# A nanobody on a fimbrial regulator: what each change did

The target was a PapB/FocB family transcriptional regulator from Edwardsiella, a protein of the kind that controls fimbrial genes. The sequence may be just one domain of it.

Target sequence: MNENRLSDRKHIDRFLYPGKVPIEHFEMLVELSGIRSKRVIMALERYLVGGEKRKTLCETNAVSLSYFSVKLKQLHNCSVLVMKLCPYYDFSLAKNKNDK

The binder was a nanobody, numbered here straight along its chain.

Starting binder: QVQLVESGGGLVQAGGSLRLSCAASRSLDDFLLIGWYRQAPGKQRELVADIFLVGFTVYADSVKGRFTIARDNAKNTAYLQMNSLKPEDTAVYYCNAILESPLLRELWGQGTQVTVSS

Folding the sequences together gives this model.
């Protein structure tokens, strides 16, 4: 295993990592997900964009770990669905970029 | 220091079942994911199954429908239930986990042998 993506897990590229989600990507996922609670959105951003520890940010933002986990799974499901929809779109120019 | 200890391997006839256990030295809530890889002699190590902290599961196509990954947070243990075993499932099975931390540290168990005879 030469490359460092934690391990060479192909599926892991499709999951949202703490601290590794660009802010614009996060904002679009929130929009798609329909999550409305500003408190949980702020917690999710601090986790996915900021890389703060889940337990610490839930304690400081008064968001339960279980509620946070439900909403995190909701964002993940949106991301997975977007990836599954990609073959149905014509990205003829974008295909050469491994796309966005 | 975090440790992963596998158990439950052994010899079983084709069509049989085994359950592997991976005991962690700390709470499973500290891991982003925990799962299993396997390596047969002369082959590359391959993913078998993962379970994420938030409950997502992933399976290799070759084991889908036959293997089930689960975790027991009270016992800090992940389980791989292996049903309908085939000789091609013969391998050393390794527990693997990634800490939920900024460094995303990866941990490996020492492995447990599973042998499926015809």
């Amino acid at each position: 295993m030469n490359e460092n993506r934690l391990s060479d897990r192909k599926h892991i590229d499709r999951f949202l990592y703490p601290g590794k989600v660009p802010i614009e990507h996060f904002e679009m996922l929130v929009e798609l997900s329909g999550i409305r609670s500003k408190r949980v959105i702020m917690a999710l951003e601090r986790y996915l964009v900021g890389g703060e520890k889940r337990k610490t940010l839930c304690e400081t933002n008064a968001v339960s770990l279980s509620y946070f986990s439900v909403k995190l799974k909701q964002l993940h499901n949106c991301s997975v669905l977007v990836m599954k929809l990609c073959p149905y779109y014509d990205f003829s120019l974008a295909k050469n970029k491994n796309d966005k | 220091q975090v440790q992963l200890v596998e158990s439950g391997g052994g010899l079983v006839q084709a069509g049989g079942s085994l359950r592997l256990s991976c005991a962690a030295s700390r709470s499973l809530d500290d891991f982003l994911l925990i799962g299993w890889y396997r390596q047969a002699p002369g082959k590359q190590r391959e993913l078998v199954a993962d379970i994420f902290l938030v409950g997502f599961t992933v399976y290799a196509d070759s084991v889908k429908g036959r293997f089930t990954i689960a975790r027991d947070n009270a016992k800090n243990t992940a389980y791989l239930q292996m049903n309908s075993l085939k000789p091609e499932d013969t391998a050393v099975y390794y527990c693997n986990a990634i800490l939920e931390s900024p460094l995303l540290r990866e941990l490996w168990g020492q492995g447990t042998q599973v042998t499926v005879s015809s």

Nothing I describe was measured at the bench: the structures and the outcomes were all model predictions.

## The site at the outset

The target offered a mixed surface. Its Arg9, Arg54 and Lys55 carried positive charge, while Leu6, Phe15, Tyr17, Pro18 and Leu72 gave greasy or aromatic patches. The starting binder met the charge with acids: Asp30 in CDR1 to Lys55, Asp50 in CDR2 and Glu106 in CDR3 to Arg9, and Glu100 in CDR3 to Arg54. CDR2 also laid Phe52, Phe56 and Val58 against Phe15. Each design below was judged against the best so far, which I call the parent.

## CDR3 and the target's Arg9

The first design carried Leu103→Ser, in CDR3. Leu103 had no lasting contact with the target. The model said this change left predicted binding about the same, and the parent stayed. Ser103 made no lasting contact either, which fits the flat result.

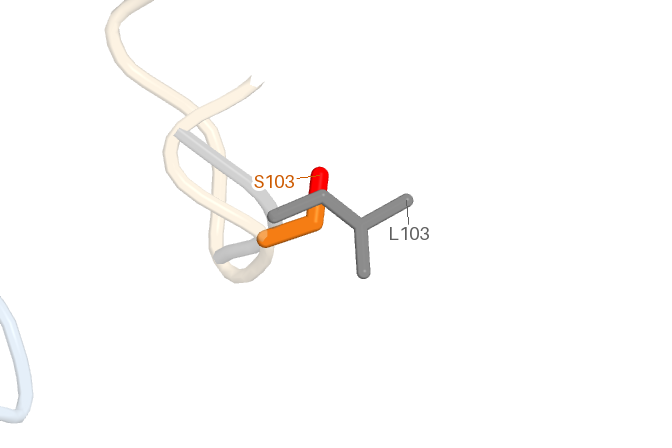
Close-up of Leu103→Ser, with the old side chain gray and the new one orange; no target residue is close enough to be drawn. Only one of the repeated predictions is pictured each time, with dashes for its possible hydrogen bonds; the text follows the consensus of the predictions, so the two can differ.

The next design paired two CDR3 changes, Asn96→Arg and Glu106→Gln. Asn96 had hydrogen-bonded to the target's Arg9; Glu106 had formed a salt bridge with Arg9 and touched Ser7. This binder was predicted to underperform the parent, which was kept. The model could not place the new side chains reliably. A likely reason is charge: one change put a positive group near Arg9, and the other removed a negative one. The two effects can't be separated.

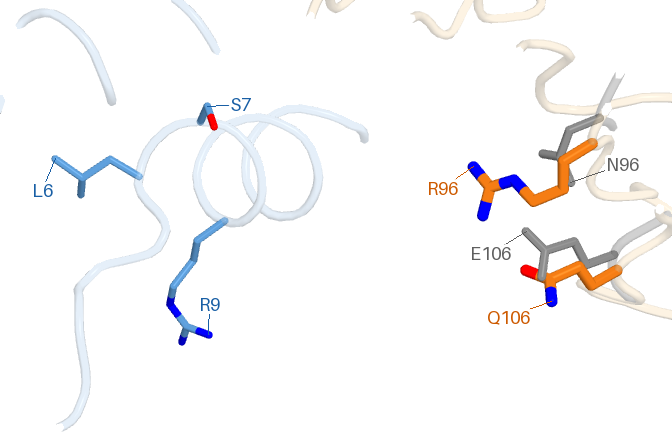
Close-up of Asn96→Arg and Glu106→Gln, with the target's Leu6, Ser7 and Arg9.

## CDR2 over Phe15 and Leu72

Then came Val54→His, in CDR2, where Val54 had rested against the target's Leu72. For this change, predicted binding was lower, and the parent stayed. No trustworthy placement of His54 emerged, so the contacts explain little; a more polar ring may simply have suited greasy Leu72 less well.

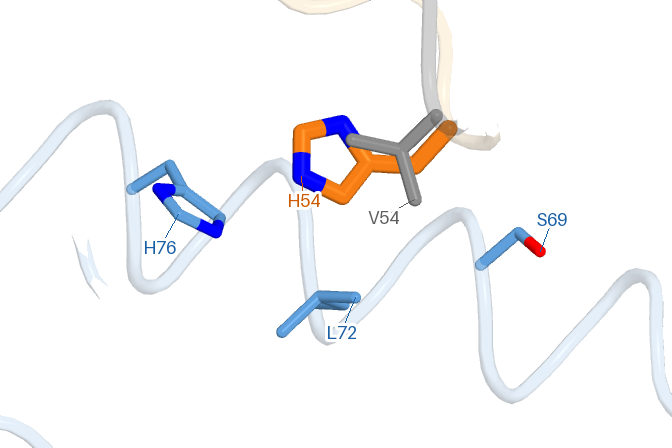
Close-up of Val54→His, with the target's Ser69, Leu72 and His76.

Position 54 changed again, this time as Val54→Tyr together with Phe52→Ile. Phe52 had packed on Phe15, and Val54 on Leu72. The modeled complex suggested no clear change in binding, so the parent stayed. Ile52 kept Phe15, while Tyr54 reached Phe15, Leu72, Lys73 and His76, with a hydrogen bond to His76. CDR3's Glu100 lost its packing on Tyr47. More contacts did not bring a predicted gain, and the contacts don't say why.

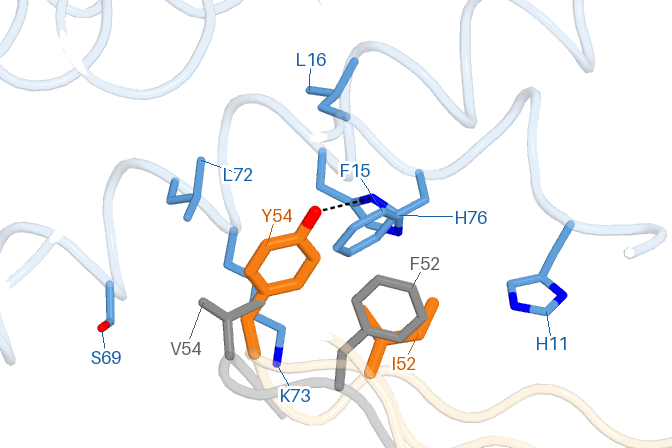
Close-up of Phe52→Ile and Val54→Tyr, with the target's His11, Phe15, Leu16, Ser69, Leu72, Lys73 and His76.

## CDR2 and CDR3 together

The next design joined Phe52→His in CDR2 to Glu100→Asp in CDR3. Phe52 packed on Phe15; Glu100 held Tyr47 by a hydrogen bond and packing, and Arg54 by a salt bridge. With both introduced, predicted binding improved by a large margin, and this design became the parent. His52 still packed on Phe15, and Asp100 kept all of Glu100's contacts. Nearby, Leu33 now reached Phe15, and Pro102 gained a backbone hydrogen bond to Lys20 and packing on Gly51. Keeping both the aromatic ring and the acid probably helped, but the credit is shared.

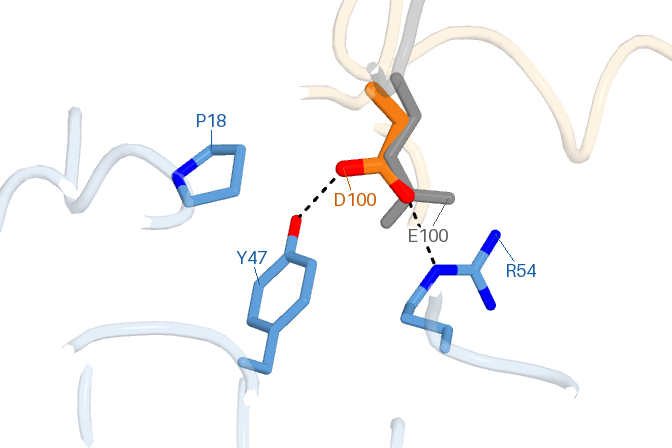
Close-up of Glu100→Asp, with the target's Pro18, Tyr47 and Arg54.

Val58→Ile followed, in CDR2, where Val58 now packed on the target's Arg14. Variant against parent, the predicted binding was about a tie, and the parent stayed. Ile58 packed on Phe15 instead, and Glu106 lost its salt bridge with Arg9. One greasy side chain had replaced another, which may be why little changed.

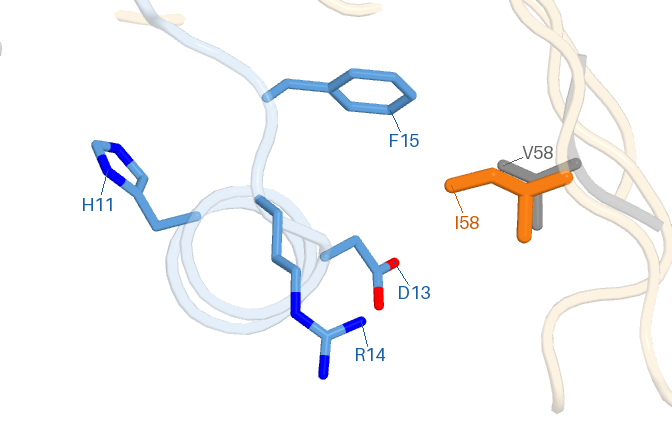
Close-up of Val58→Ile, with the target's His11, Asp13, Arg14 and Phe15.

Next was Phe56→Leu, also in CDR2. In this parent, Phe56 packed on Lys73, His76 and Asn77. The model said the change strengthened the interface, and the design became the parent. Leu56 kept Lys73 and His76 but dropped Asn77, and again the Glu106–Arg9 salt bridge was absent. A smaller greasy side chain may have fitted better here, though the contact list alone would not have predicted a gain.

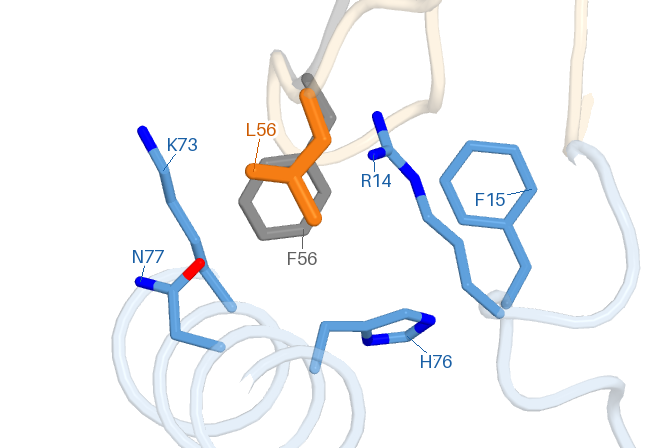
Close-up of Phe56→Leu, with the target's Arg14, Phe15, Lys73, His76 and Asn77.

That same position then took Leu56→His, alongside Leu104→Val in CDR3. Leu56 packed on Lys73 and His76, Leu104 on Tyr17 and Pro18. This binder was predicted to fall far behind the parent, which was kept. His56 held only His76, and Val104 only Tyr17. His52 also lost a hydrogen bond to the target's His76 that the parent had. Less greasy contact is a plausible cause, but the two changes came together.

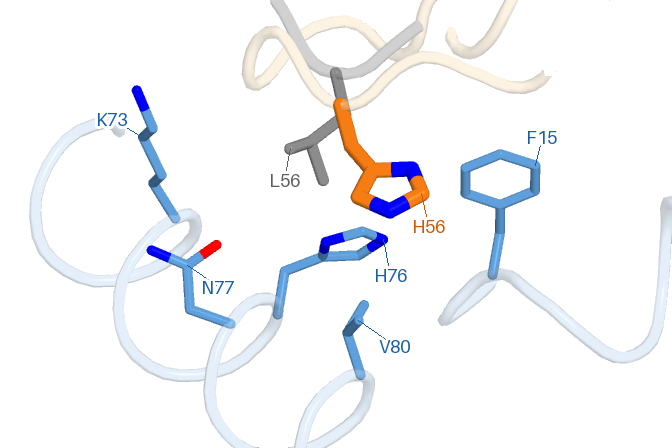
Close-up of Leu56→His, with the target's Phe15, Lys73, His76, Asn77 and Val80.

## From CDR1 to the edge of CDR3

Leu33→Glu, in CDR1, came with Val58→Asn in CDR2. Leu33 packed on Phe15; Val58 packed on Arg14 and Phe15. For this pair, predicted binding was lower, and the parent stayed. The binder's pose shifted. Glu33 made only faint contact with His11 and Tyr17, Asn58 hydrogen-bonded to Arg14, and the His52–His76 bond was gone. Both changes swapped greasy for polar beside Phe15, a likely shared weakness.

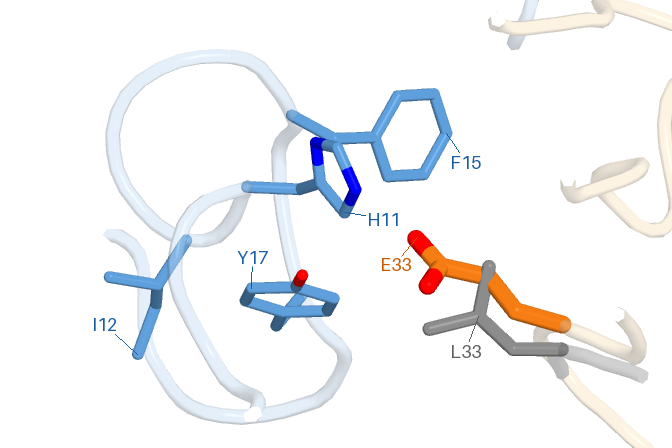
Close-up of Leu33→Glu, with the target's His11, Ile12, Phe15 and Tyr17.

Back in CDR2, Val54→Leu was tried. Val54 now touched Ser69, Leu72 and Lys73. The modeled complex suggested looser binding than the parent's, and the parent stayed. Leu54 touched the same three residues, but His52 lost its bond to His76. The extra bulk may have disturbed its neighbor.

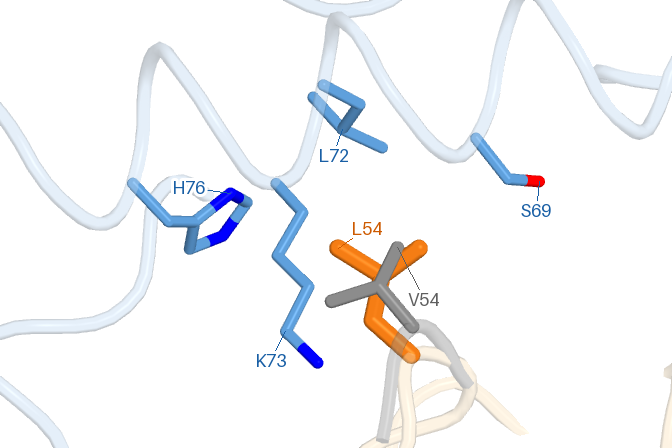
Close-up of Val54→Leu, with the target's Ser69, Leu72, Lys73 and His76.

In CDR3, the change was Ser101→Thr. Ser101 only grazed the target's Pro18. When it was introduced, predicted binding held about steady, and the parent stayed. Thr101 grazed Pro18 just as lightly, although the pose shifted. One small hydroxyl side chain had replaced another.

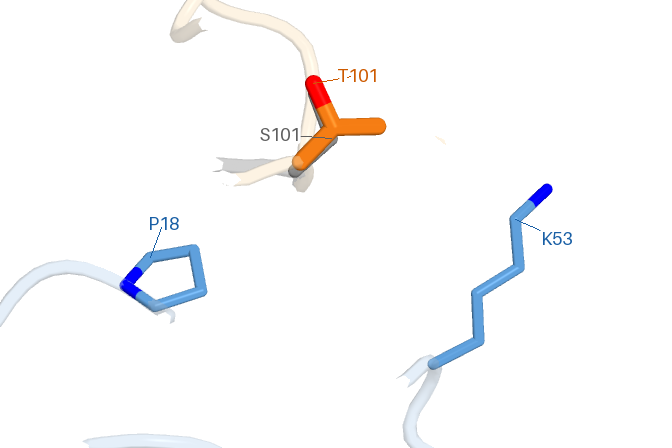
Close-up of Ser101→Thr, with the target's Pro18 and Lys53.

Val58→Ile returned on this newer parent, where Val58 packed on Arg14 and Phe15. Variant against parent, it was about even again in the prediction, and the parent stayed. Ile58 packed on His11 and Phe15, and Ile98 gained Leu6. As before, the greasy contact with Phe15 was present.

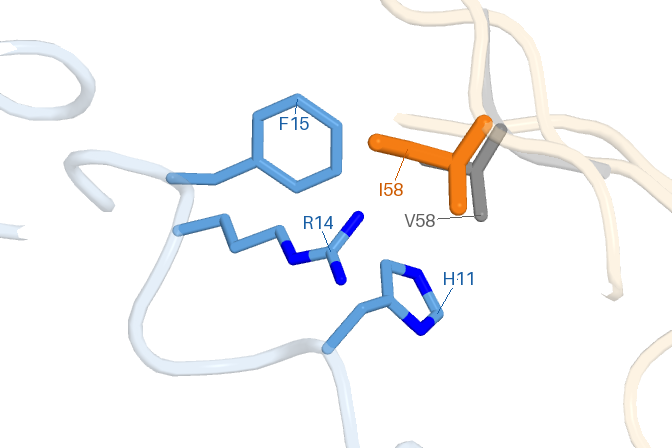
Close-up of Val58→Ile on the later parent, with the target's His11, Arg14 and Phe15.

## Around the target's Arg54

Leu53→Val, in CDR2, altered a residue that packed on Arg54. The model said this weakened the interface, and the parent stayed. Val53 still packed on Arg54, but His52 lost its bond to His76. The shorter side chain perhaps supported the loop less well.

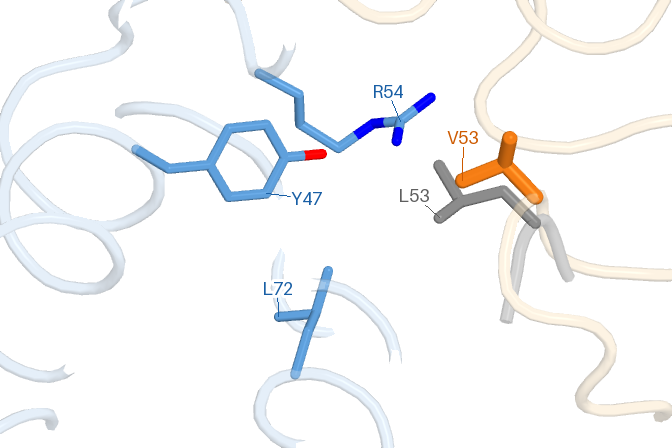
Close-up of Leu53→Val, with the target's Tyr47, Arg54 and Leu72.

Asp29→Tyr in CDR1 was paired with Thr57→Ser in CDR2. Asp29 hydrogen-bonded to Arg54 through its backbone, and Thr57 had no lasting contact. This binder was predicted to underperform the parent, which was kept. The backbone bond survived, Ser57 stayed clear of the target, and Glu106 even regained its salt bridge with Arg9. Losing a negative charge near Arg54 may have cost something, but the contacts don't settle it.

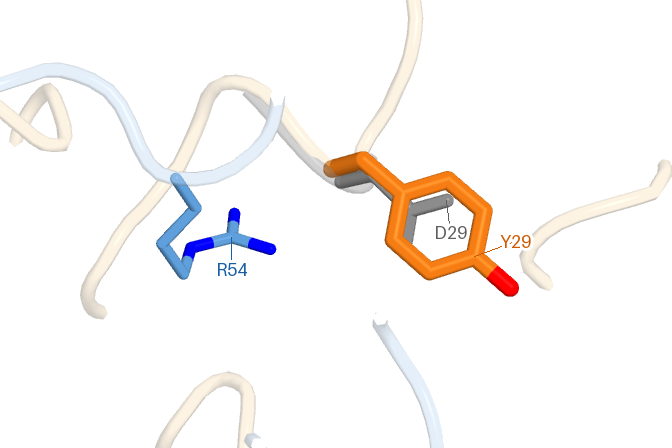
Close-up of Asp29→Tyr, with the target's Arg54.

## The CDR3 tip and CDR2 once more

Leu103→Ser came back on the newer parent, where Leu103 still had no lasting contact. For this change, predicted binding was higher, and the design became the parent. Ser103 touched nothing steadily itself. Around it, Ser101 packed on Pro18 and its side chain hydrogen-bonded to the backbone of Glu52, while Leu33 gained Tyr17. Pro102 lost its contacts with Lys20 and Gly51, and Leu104 lost Tyr17. The benefit, if real, was probably indirect, through a resettled loop.

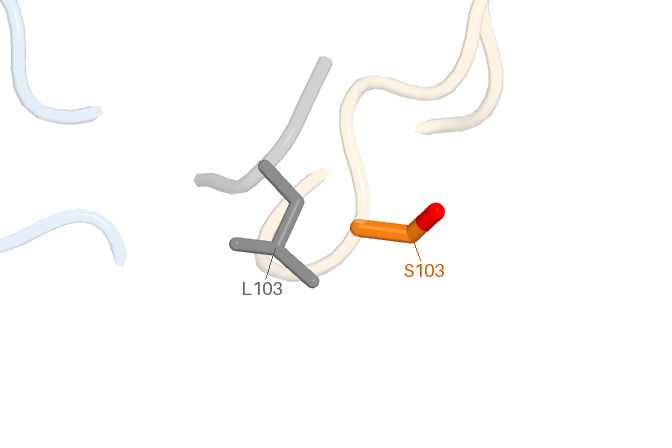
Close-up of Leu103→Ser, with the old binder laid onto the new pose; no target residue is close enough to be drawn.

Val54→Glu was next; Val54 packed on Ser69, Leu72 and Lys73. The modeled complex suggested far looser binding than the parent's, and the parent stayed. Glu54 kept Leu72 and Lys73 and hydrogen-bonded to His76, but His52 lost its own bond there, and Ser101 lost both Pro18 and Glu52. A charge beside Leu72 was probably costly, even with Lys73 close by.

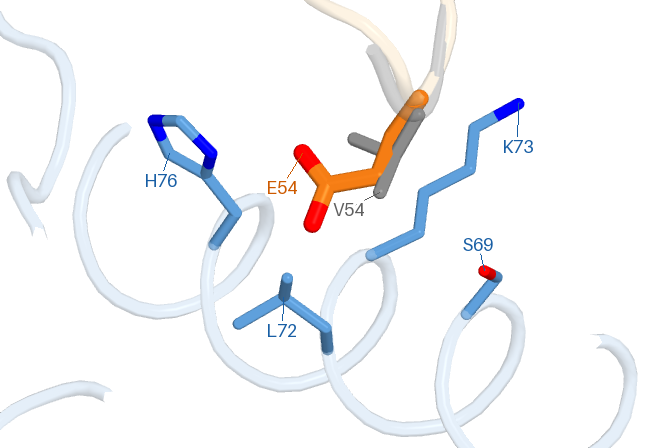
Close-up of Val54→Glu, with the target's Ser69, Leu72, Lys73 and His76.

His52→Asp removed a ring that packed on Phe15 and hydrogen-bonded to His76. When it was introduced, predicted binding declined, and the parent stayed. Asp52 had only a faint touch on Phe15 and no bond to His76. A small charged group likely made a poor partner for an aromatic one.

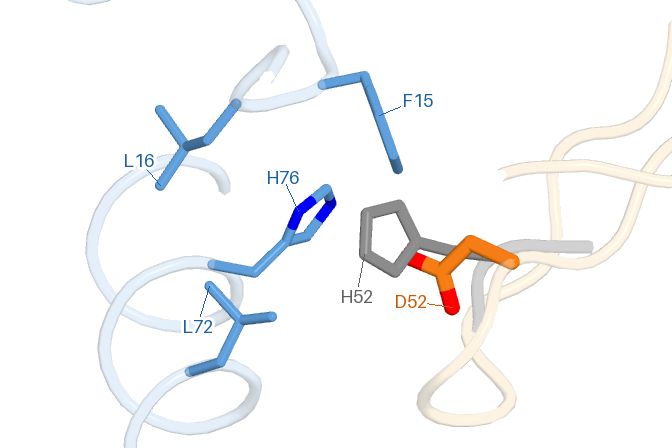
Close-up of His52→Asp, with the target's Phe15, Leu16, Leu72 and His76.

Val54→Ala trimmed the side chain that met Ser69, Leu72 and Lys73. Variant against parent, the predicted advantage lay with the parent, which stayed. Ala54 packed only on Lys73, and the His52–His76 bond was lost. Too little greasy surface is the simplest reading.

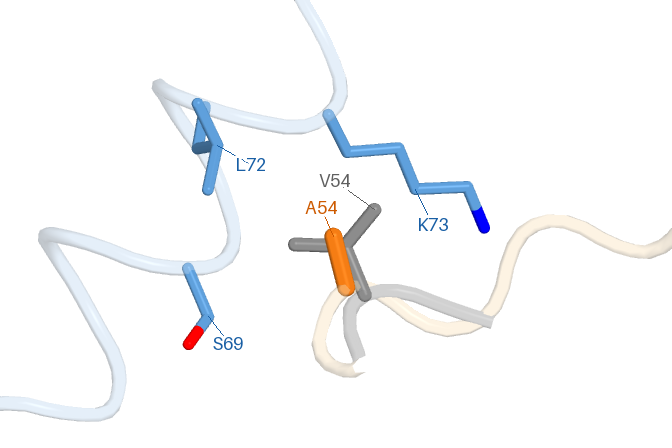
Close-up of Val54→Ala, with the target's Ser69, Leu72 and Lys73.

The best design overall was therefore the one that carried Phe52→His, Phe56→Leu, Glu100→Asp and Leu103→Ser, predicted to bind far better than the starting binder.

Final binder: QVQLVESGGGLVQAGGSLRLSCAASRSLDDFLLIGWYRQAPGKQRELVADIHLVGLTVYADSVKGRFTIARDNAKNTAYLQMNSLKPEDTAVYYCNAILDSPSLRELWGQGTQVTVSS

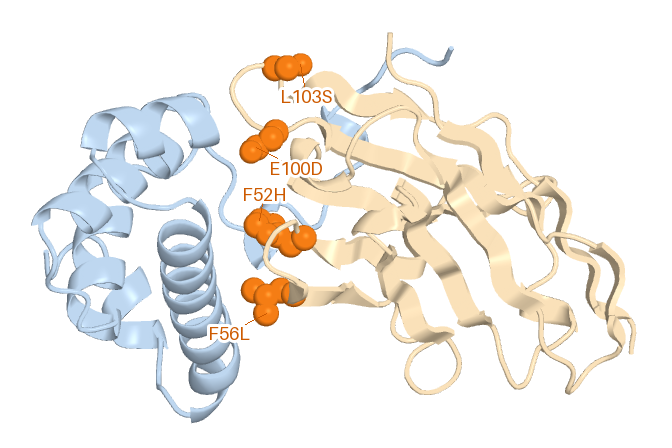
The whole final complex, with the target pale blue, the binder pale orange and the side chains that differ from the start shown as orange spheres.

## What this target wants from a binder

The predictions favored acids facing the target's positive charges: Asp100 toward Arg54, with Asp30 on Lys55 and Asp50 on Arg9, though those last two were never varied. Glu106 also faced Arg9, but that salt bridge came and went without tracking the outcome.

In CDR2, position 54 favored valine. Alanine, leucine, histidine and glutamate were all predicted weaker, and tyrosine, tested only with Phe52→Ile, brought no gain. Position 52 favored histidine over aspartate, packing on Phe15 and bonding to His76; its advantage over phenylalanine was seen only alongside Glu100→Asp. Every later design that lost that bond was predicted weaker, a pattern rather than a proven cause. Position 56 favored leucine over phenylalanine, position 53 leucine over valine, and position 58 accepted valine or isoleucine.

What to avoid, on these predictions, is charge beside Leu72 or Phe15, and probably added positive charge near Arg9, though that change was tested only in a pair. Finally, Leu103→Ser was neutral on one parent and helpful on another, so a residue that touches nothing can still matter, and its effect can depend on the rest of the design.